Interviewer: The target is a hydrolase from Rhodospirillales, possibly just one domain of it.

Target sequence: MDATRASLLIIDVQEKLYPACQEPDQTVANCCFLVKCANRLGVPVLVTEQYPKGLGHTAPEILELVGQNGDGPEGGNVISKVAFSAVSADGFIDKIEENTGRDQVVVVGMETHVCVLQTVMELIERGREVYLVADAVTSRSMHDKIFAIERMRDAGAKIVTRESVMFEWLRVAGTPEFKELSALIK

Starting minibinder sequence: NEEIREAQLEMEEEFLEELEEEGLSPNDPEAGPDFQSFINRAVGYLRQQLGATEEEIEELFDEFVDRIQ

The predicted pose of the binder on its target:
């Protein structure tokens, strides 16, 4: 995984959705962890929201961090949709293609078996290298999460964890960014 | 399209009845799971069975939210 080829995609981590899912606080914390890594390493962040008028906006702690890098709503990097797949959302393909040469997509969010699954499958079909962060995705049901992850792996998604993303992006110890980011896991 | 609108109105009525049975209003924080279920059912049915576009579905949802304010 290469930070210069990567984008972080945060799918539907919304105020009225995530509290009902498995491990909601840890999932949001892991999303925040990855946004901190992305911000420090210059990895662009794209956010989707399922019908936010009804389901609320992205968790405020995530939006605050995304906004620190100019990737917030005012930057046009928060895209609303009613489709399950983010790929079908108006403006999504245009935004992801603005990041020229970034063919690696690191995916987090919810629900693993609905919007995450359909988005990952369509990204793979479009030739993207997809990394699914297993400890930063969730569903209301563990069965739905587990079997959705298996389905995505069988389709060619690379299953990773939040820490493996950080270390693969950092690659080397002894740098200022390594010192700063490795402190997040202590 | 009249078929799409009629189907959406029927699902809206079912959603409101479910909330009433639980003693909730659509704007209650505790209504989030019911609202998600309604969104998922509506998107699935309108797209798969009736061929609705994302724009048509979003417009119907906006009209619904305006009515329940």
């Amino acid at each position: 995984m290469d930070a210069t080829r990567a984008s972080l995609l945060i799918i539907d981590v919304q105020e009225k959705l995530y509290p009902a899912c498995q491990e909601p606080d840890q999932t949001v914390a892991n999303c925040c962890f990855l946004v901190k890594c992305a911000n420090r390493l210059g990895v662009p962040v794209l956010v989707t929201e399922q019908y936010p008028k009804g389901l609320g906006h992205t968790a405020p702690e995530i939006l605050e961090l995304v906004g620190q890098n100019g990737d917030g709503p005012e930057g046009g990097n928060v895209i609303s949709k009613v489709a399950f797949s983010a790929v079908s959302a108006d403006g999504f393909i245009d935004k992801i293609e603005e990041n020229t040469g970034r063919d690696q997509v690191v995916v987090v969010g919810m629900e693993t078996h609905v919007c995450v699954l359909q988005t990952v499958m369509e990204l793979i079909e479009r030739g993207r290298e997809v990394y699914l962060v297993a400890d930063a995705v969730t569903s209301r049901s563990m069965h739905d999460k587990i079997f959705a992850i298996e389905r995505m792996r069988d389709a060619g998604a690379k299953i990773v964890t939040r820490e493996s993303v950080m270390f693969e992006w950092l690659r080397v110890a002894g740098t200022p960014e390594f010192k700063e980011l490795s402190a997040l896991i202590k | 399209n009249e078929e799409i609108r009629e189907a959406q109105l029927e699902m809206e009525e079912e959603f409101l009845e479910e909330l009433e049975e639980e003693g909730l209003s659509p704007n209650d924080p505790e209504a989030g799971p019911d609202f998600q279920s309604f969104i998922n059912r509506a998107v699935g049915y309108l797209r798969q069975q009736l061929g609705a576009t994302e724009e048509e579905i979003e417009e119907l949802f906006d009209e619904f939210v305006d009515r329940i304010q």

Designer: Every structure and outcome here is computed by a model, and none is measured in an assay.

Interviewer: The first trial is p.Phe61Tyr. In the binder's third helix, Phe61 packs on the target's Tyr51 and Val82 and makes a backbone hydrogen bond to Tyr51. Does the replacement weaken or strengthen the grip?

Designer: It is predicted to weaken it, and the model cannot place the binder with confidence. Tyrosine adds only a hydroxyl, so the site may lack room or a partner for that group. The starting design remains the template, our best so far.

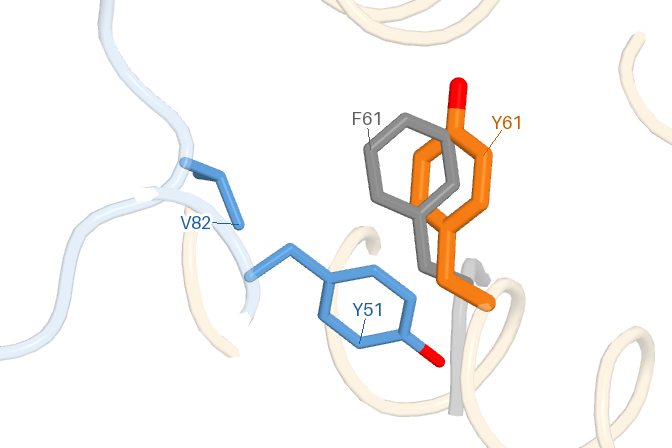
The binder's p.Phe61Tyr beside target Tyr51 and Val82, with the old side chain in gray, the new one in orange and target residues in blue. Only one of the repeated predictions is pictured each time, with dashes for its possible hydrogen bonds; only those that persist from model to model count as bonds in the text.

Interviewer: The binder's Val65, in the same helix, also rests on target Tyr51. Would swapping the template for the p.Val65Met variant improve binding?

Designer: No, the prediction is a lateral change. Methionine keeps the Tyr51 contact and reaches the target's Gly54 as well. The position seems to accept a longer nonpolar side chain without profiting from it, so valine stays.

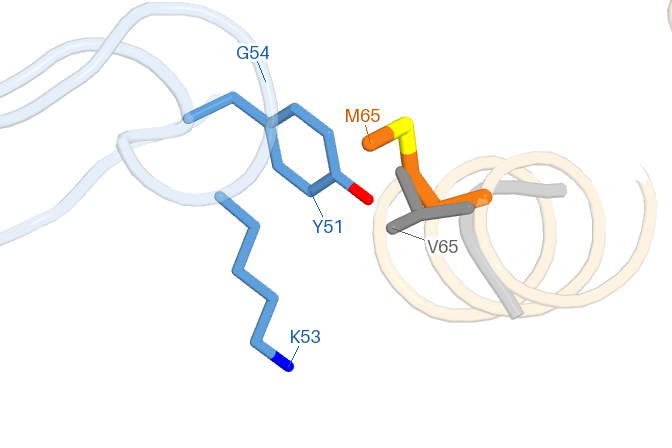
The binder's p.Val65Met with target Tyr51, Lys53 and Gly54.

Interviewer: Ser37, in the binder's second helix, has no lasting contact with the target. Is p.Ser37Asp a good idea or a bad one?

Designer: A good idea, as predicted affinity rises. Aspartate forms a salt bridge with the target's Arg140, probably giving a partner to a group that serine leaves unengaged. This variant becomes the template.

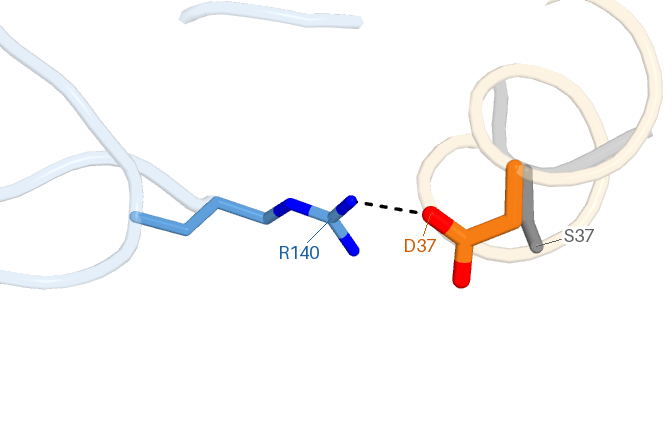
The binder's p.Ser37Asp with target Arg140.

Interviewer: With Asp37 in place, the binder's Phe61 still lies against target Tyr51 and Val82. Is p.Phe61Tyr expected to increase affinity in this setting?

Designer: No, a large decrease is expected, again without a reliable docked position. The salt bridge elsewhere apparently cannot offset the cost of the hydroxyl. We keep phenylalanine.

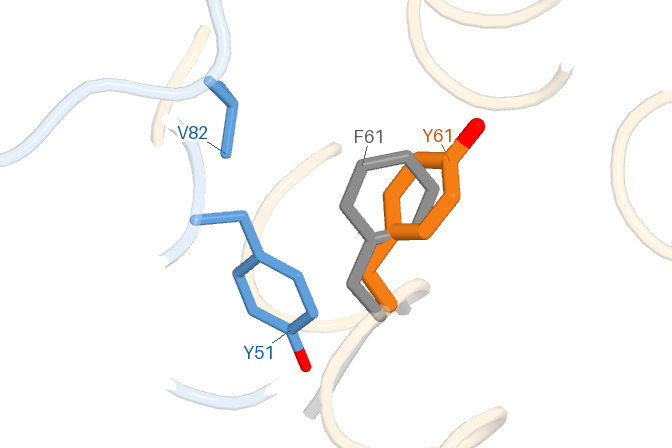
The binder's p.Phe61Tyr with target Tyr51 and Val82.

Interviewer: The next trial pairs p.Asn40Glu with p.Phe61Tyr. The binder's Asn40, in the second helix, touches target Phe84, while Phe61 has its usual partners. Does the pair undermine what the template does well?

Designer: Yes, severely, in the prediction, and no convincing complex emerges. A charge beside an aromatic ring could be unfavorable, but Tyr61 alone already causes a large loss, so I cannot judge Glu40. Neither is kept.

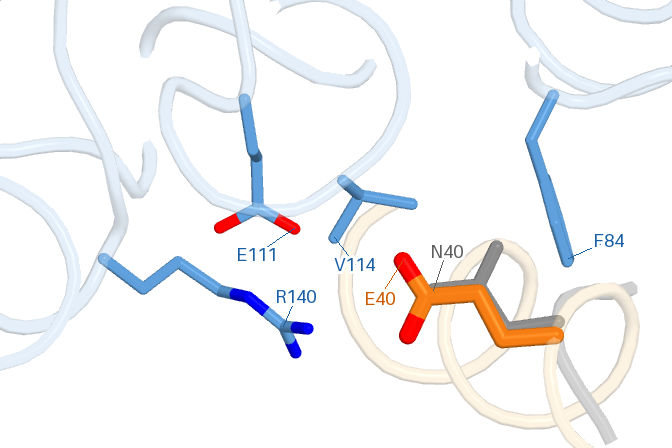
The binder's p.Asn40Glu with target Phe84, Glu111, Val114 and Arg140.

Interviewer: What about p.Glu58Asn with p.Phe61Tyr? The binder's Glu58 sits a helical turn from Phe61, and both touch target Val82. Is the grip weaker or stronger?

Designer: Much weaker, the model predicts, with the binder's placement uncertain. Asparagine is shorter and uncharged, but whatever it does, it fails to rescue Tyr61. The template is unchanged.

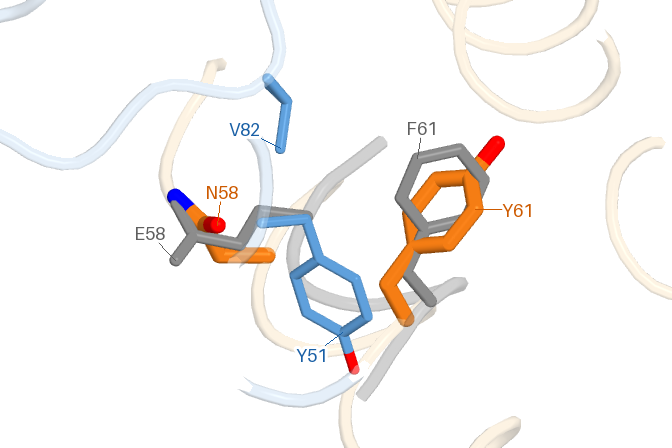
The binder's p.Phe61Tyr and p.Glu58Asn with target Tyr51 and Val82.

Interviewer: Then p.Phe61Val puts a small nonpolar group where the binder's ring meets target Tyr51 and Val82. Would that variant improve on the template?

Designer: No, it is a major predicted setback, with no trustworthy binding arrangement. Valine is probably too short to span those residues. Together with the tyrosine result, this suggests a site that needs both the size and the nonpolar edge of phenylalanine, which stays.

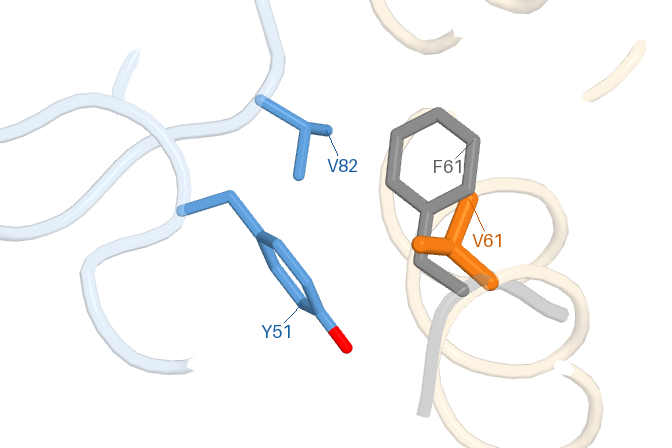
The binder's p.Phe61Val with target Tyr51 and Val82.

Interviewer: Back to the binder's Asp37 and its salt bridge with target Arg140. Good idea or bad idea: p.Asp37Asn?

Designer: Neither, really. Predicted binding holds steady. Asparagine hydrogen-bonds to Arg140 instead, so a polar group of the right reach seems to matter more than the negative charge. The template retains aspartate.

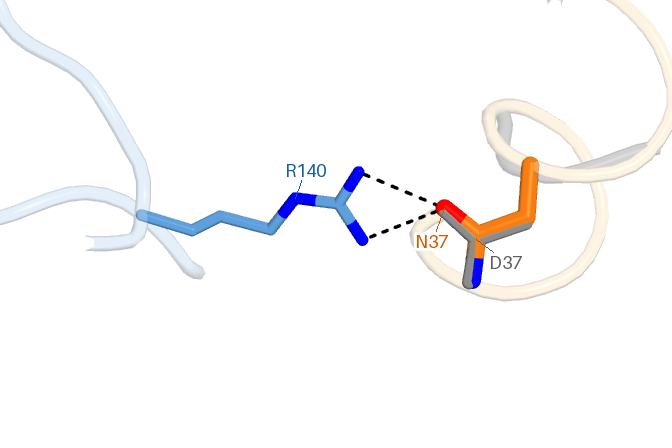
The binder's p.Asp37Asn with target Arg140.

Interviewer: This trial combines p.Gln8Ser and p.Glu54Gln. Gln8, in the binder's first helix, makes no steady target contact. Glu54, in its third, packs against target Val82 and Ala83. Is affinity expected to increase?

Designer: Yes, an increase is expected, and both replacements enter the template. Ser8 still has no steady contact. Gln54 hydrogen-bonds to the backbone of target Ser80 and Asp90, and packs on Lys81, Val82 and Asp90. Elsewhere, binder Ile39 gains contact with target Gln50, binder Val43 with target Ala83, and binder Arg47 bonds to the backbone of target Val82.

An amide can donate hydrogen bonds where a carboxylate cannot, and it avoids repelling Asp90. That makes Gln54 a plausible explanation, but neither replacement is tested alone, so the credit belongs to the pair.

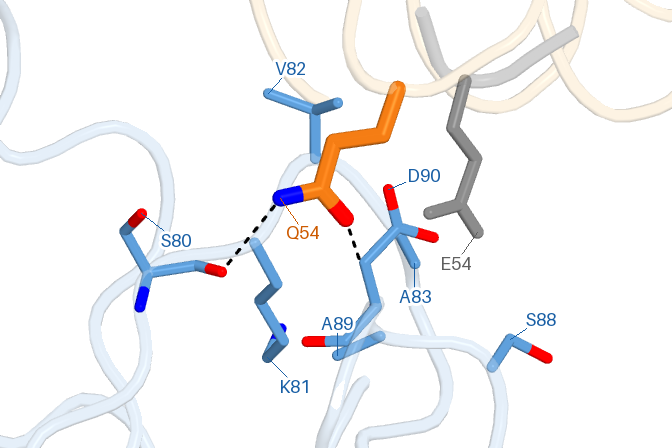
The binder's p.Glu54Gln with target residues including Ser80, Lys81, Val82, Ala83 and Asp90.

Interviewer: Val43, in the binder's second helix, nestles against target Val82, Ala83 and Phe84. Does p.Val43Ser undermine the template?

Designer: Yes, predicted binding falls sharply. Serine still touches Val82 and hydrogen-bonds to its backbone, but loses Ala83 and Phe84. The binder's Arg47 lets go of Val82 and Ala83, and its Gln36 loses a bond to target Glu111.

New contacts do appear, from binder Asn40 to target Gln50 and from binder Val65 and Asp66 to target Lys53. They apparently cannot make up for the lost nonpolar packing, so we keep valine.

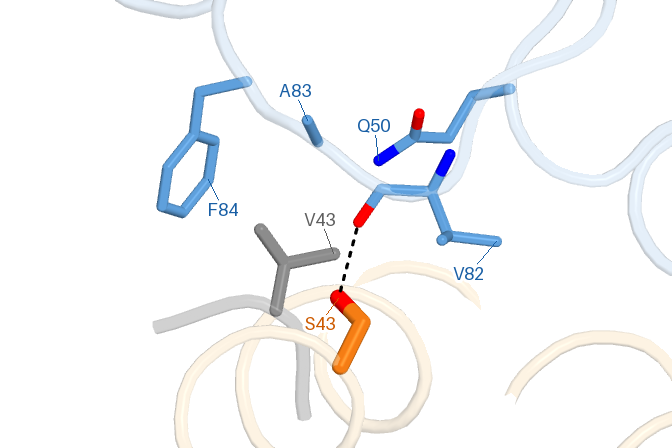
The binder's p.Val43Ser with target Gln50, Val82, Ala83 and Phe84.

Interviewer: Next come p.Phe35Met and p.Asp62Ile. Phe35, in the binder's second helix, covers target Gly54 and Leu55. Asp62, in its third, hydrogen-bonds to target Tyr51 and forms a salt bridge with Lys53. Do they loosen or tighten the grip?

Designer: They are predicted to loosen it greatly, and the model finds no dependable fit. Isoleucine cannot reproduce aspartate's side-chain bonds, and methionine lacks the flat ring. Either change or both could be responsible, and both are dropped.

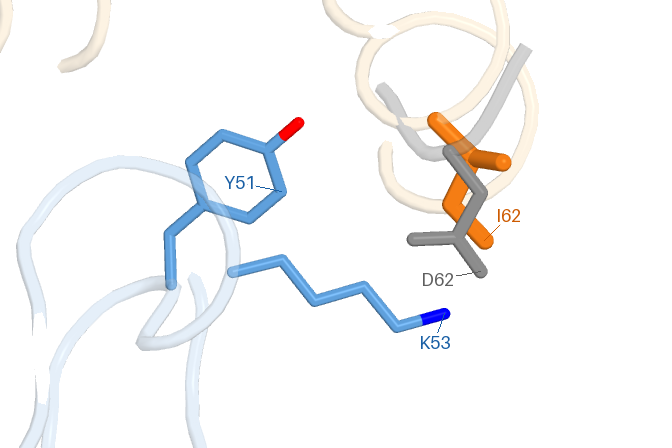
The binder's p.Asp62Ile with target Tyr51 and Lys53.

Interviewer: Gln36, in the binder's second helix, touches target Leu17 and hydrogen-bonds to Glu111 and Arg140. Would swapping in p.Gln36Tyr be an improvement?

Designer: Yes, a predicted improvement, and it becomes the template. Tyrosine packs against the target's Leu17, Leu55, Glu111 and Arg140, while the binder's Phe35 gains contact with target Tyr51. The glutamine's hydrogen bonds are gone, but the ring probably compensates by covering the leucines while still offering a polar tip to the charged residues.

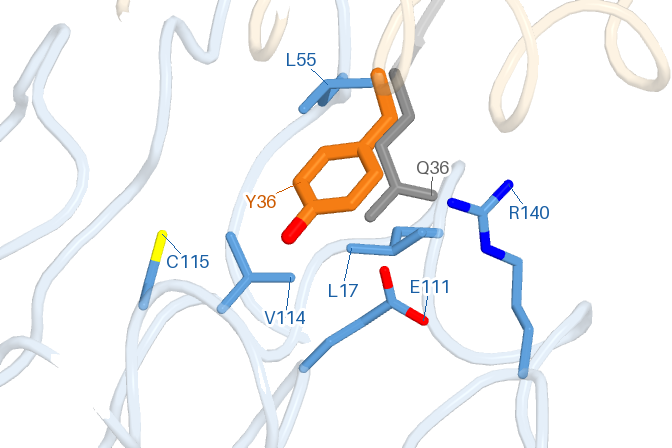
The binder's p.Gln36Tyr with target residues including Leu17, Leu55, Glu111 and Arg140.

Interviewer: Now p.Arg47Phe with p.Asp62Leu. Arg47, in the binder's second helix, bonds to the backbone of target Val82 and Ser88 and touches Ala83. Binder Asp62 holds target Tyr51 and Lys53. Good idea or bad?

Designer: Bad idea. Predicted binding drops steeply, and the binder has no well-defined position. Both replacements remove hydrogen-bonding side chains, which may leave target groups without partners. Both pairs that make position 62 nonpolar fare poorly, though neither isolates it. The template stands.

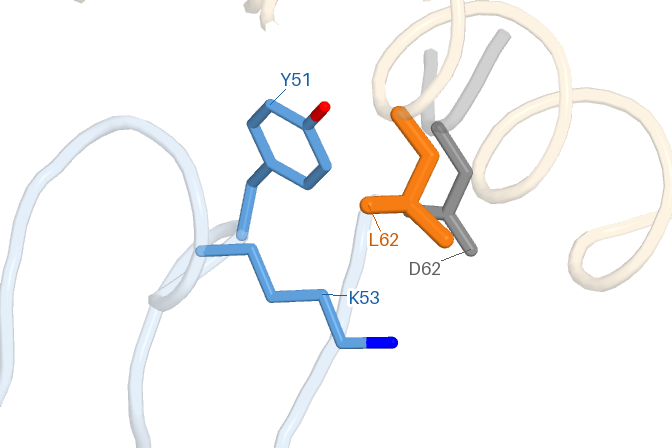
The binder's p.Asp62Leu with target Tyr51 and Lys53.

Interviewer: Is p.Asp37Tyr expected to increase affinity? It puts a ring where the binder's aspartate pairs with target Arg140.

Designer: No, a large decrease is expected. Tyrosine only grazes the target's Glu111, His113 and Arg140. Binder Pro33 picks up target Ala20 and Arg140, and binder Tyr36 picks up target Gln50. However, the binder's Val43, Arg47 and Gln54 lose the target's Phe84, Ser88 and Lys81, respectively.

Since aspartate and asparagine both suit this spot, I infer that the ring is too bulky to engage Arg140 and shifts the binder. Aspartate stays.

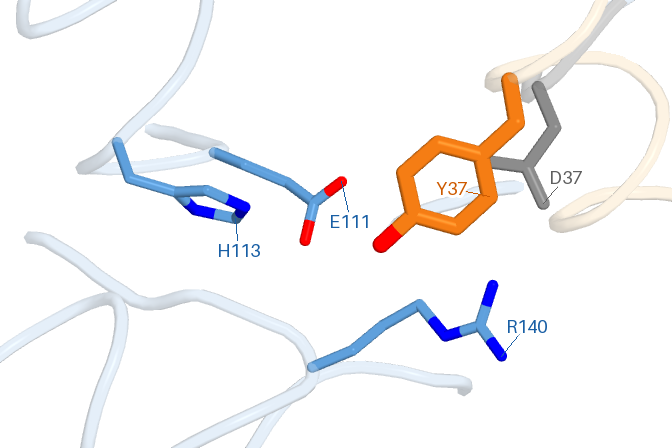
The binder's p.Asp37Tyr with target Glu111, His113 and Arg140.

Interviewer: The binder's Tyr36 lies against target Leu17, Leu55, Glu111 and Arg140, and p.Tyr36Phe removes just its hydroxyl. Does that undermine the template?

Designer: Yes, heavily, according to the model. Phenylalanine keeps the other contacts but loses Arg140. Binder Gln54 also loses target Ser80 and Lys81, while binder Pro33 gains target Ala20. A polar tip, which glutamine also has, seems important near these charges, although no specific hydrogen bond from the hydroxyl explains so large a loss. Tyrosine is retained.

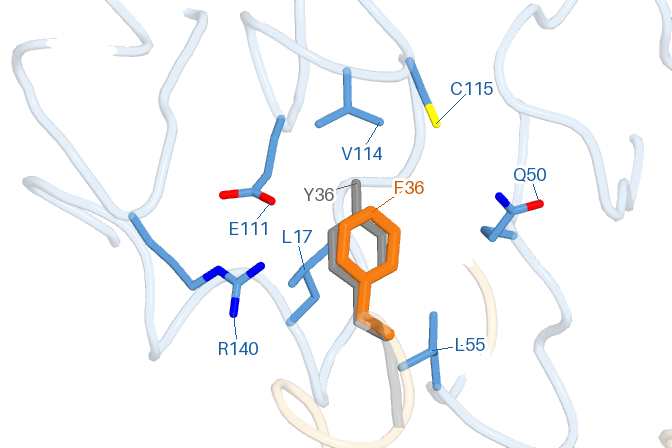
The binder's p.Tyr36Phe with target residues including Leu17, Leu55, Glu111 and Arg140.

Interviewer: Asn27 sits in a binder loop with no persistent target contact. Does p.Asn27Met weaken or strengthen the grip?

Designer: It is predicted to strengthen it, so methionine joins the template. Met27 makes a backbone hydrogen bond to the target's Lys16. That bond does not call for a methionine side chain, so the contacts explain the gain only partly. The replacement may favor a loop shape that brings the partners together.

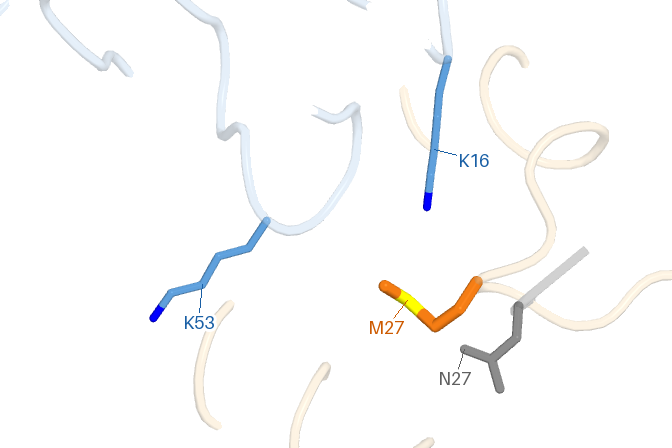
The binder's p.Asn27Met with target Lys16 and Lys53.

Interviewer: Consider p.Pro29Leu with p.Val43Thr. Pro29, early in the binder's second helix, just brushes target Lys16, while binder Val43 packs on target Val82, Ala83 and Phe84. Would this variant improve on the template?

Designer: No, it is a predicted setback, and neither is kept. Leu29 does pack on Lys16, but Thr43 only skims Val82 and Ala83 and loses Phe84. Binder Tyr36 trades target Arg140 for Gln50, binder Arg47 loses target Ala83 and Ser88, and binder Pro33 gains target Ala20 and Arg140.

Threonine has valine's shape with a hydroxyl in place of a methyl, so this fits the serine result in suggesting that position 43 should be nonpolar. Removing the proline could also contribute.

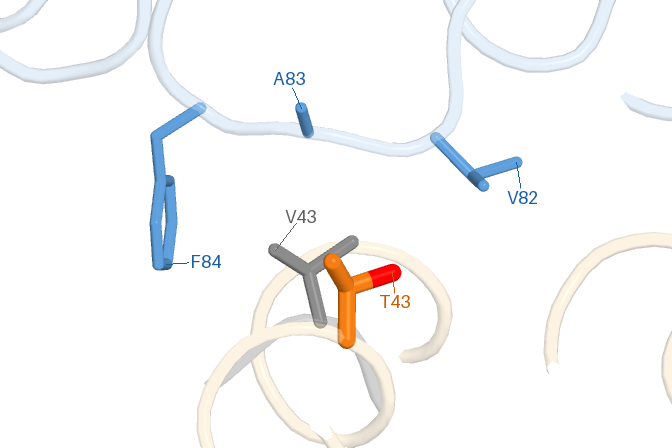
The binder's p.Val43Thr with target Val82, Ala83 and Phe84.

Interviewer: Which design comes out best overall?

Designer: The one carrying p.Gln8Ser, p.Asn27Met, p.Gln36Tyr, p.Ser37Asp and p.Glu54Gln. It is predicted to bind far better than the starting design, with a confidently modelled interface.

Its sequence is: NEEIREASLEMEEEFLEELEEEGLSPMDPEAGPDFYDFINRAVGYLRQQLGATQEEIEELFDEFVDRIQ

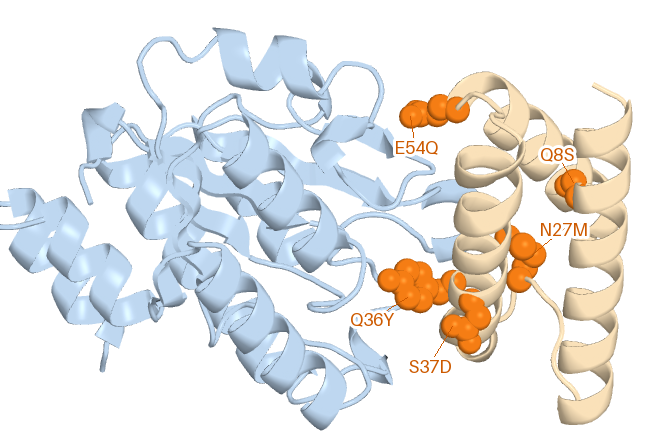
The whole final complex, with the target in pale blue, the binder in pale orange and side chains that differ from the start as orange spheres.

Interviewer: What does this target want from a binder?

Designer: The predictions favor close nonpolar packing on the target's Tyr51 and its stretch from Val82 to Phe84. The binder supplies this through Phe61 and Val43, supported by Phe35, Ile39, Ile57 and Val65, the last of which tolerates methionine.

Around that core, they favor well-matched polar groups. Binder position 36 does best with tyrosine, whose ring and polar tip suit the target's leucines and charges. Position 37 wants a short aspartate or asparagine facing target Arg140, and Met27 is favored in the loop near target Lys16. On evidence from paired replacements only, it also seems wise to keep the binder's Arg47 and Gln54 against the target backbone, and its Asp62 against target Tyr51 and Lys53.

The predictions argue against enlarging or shrinking the binder's Phe61, making position 43 polar, putting a bulky ring at 37 or removing the hydroxyl at 36. New contacts alone are a poor guide, since several variants gain some while disturbing others and are predicted to bind less well.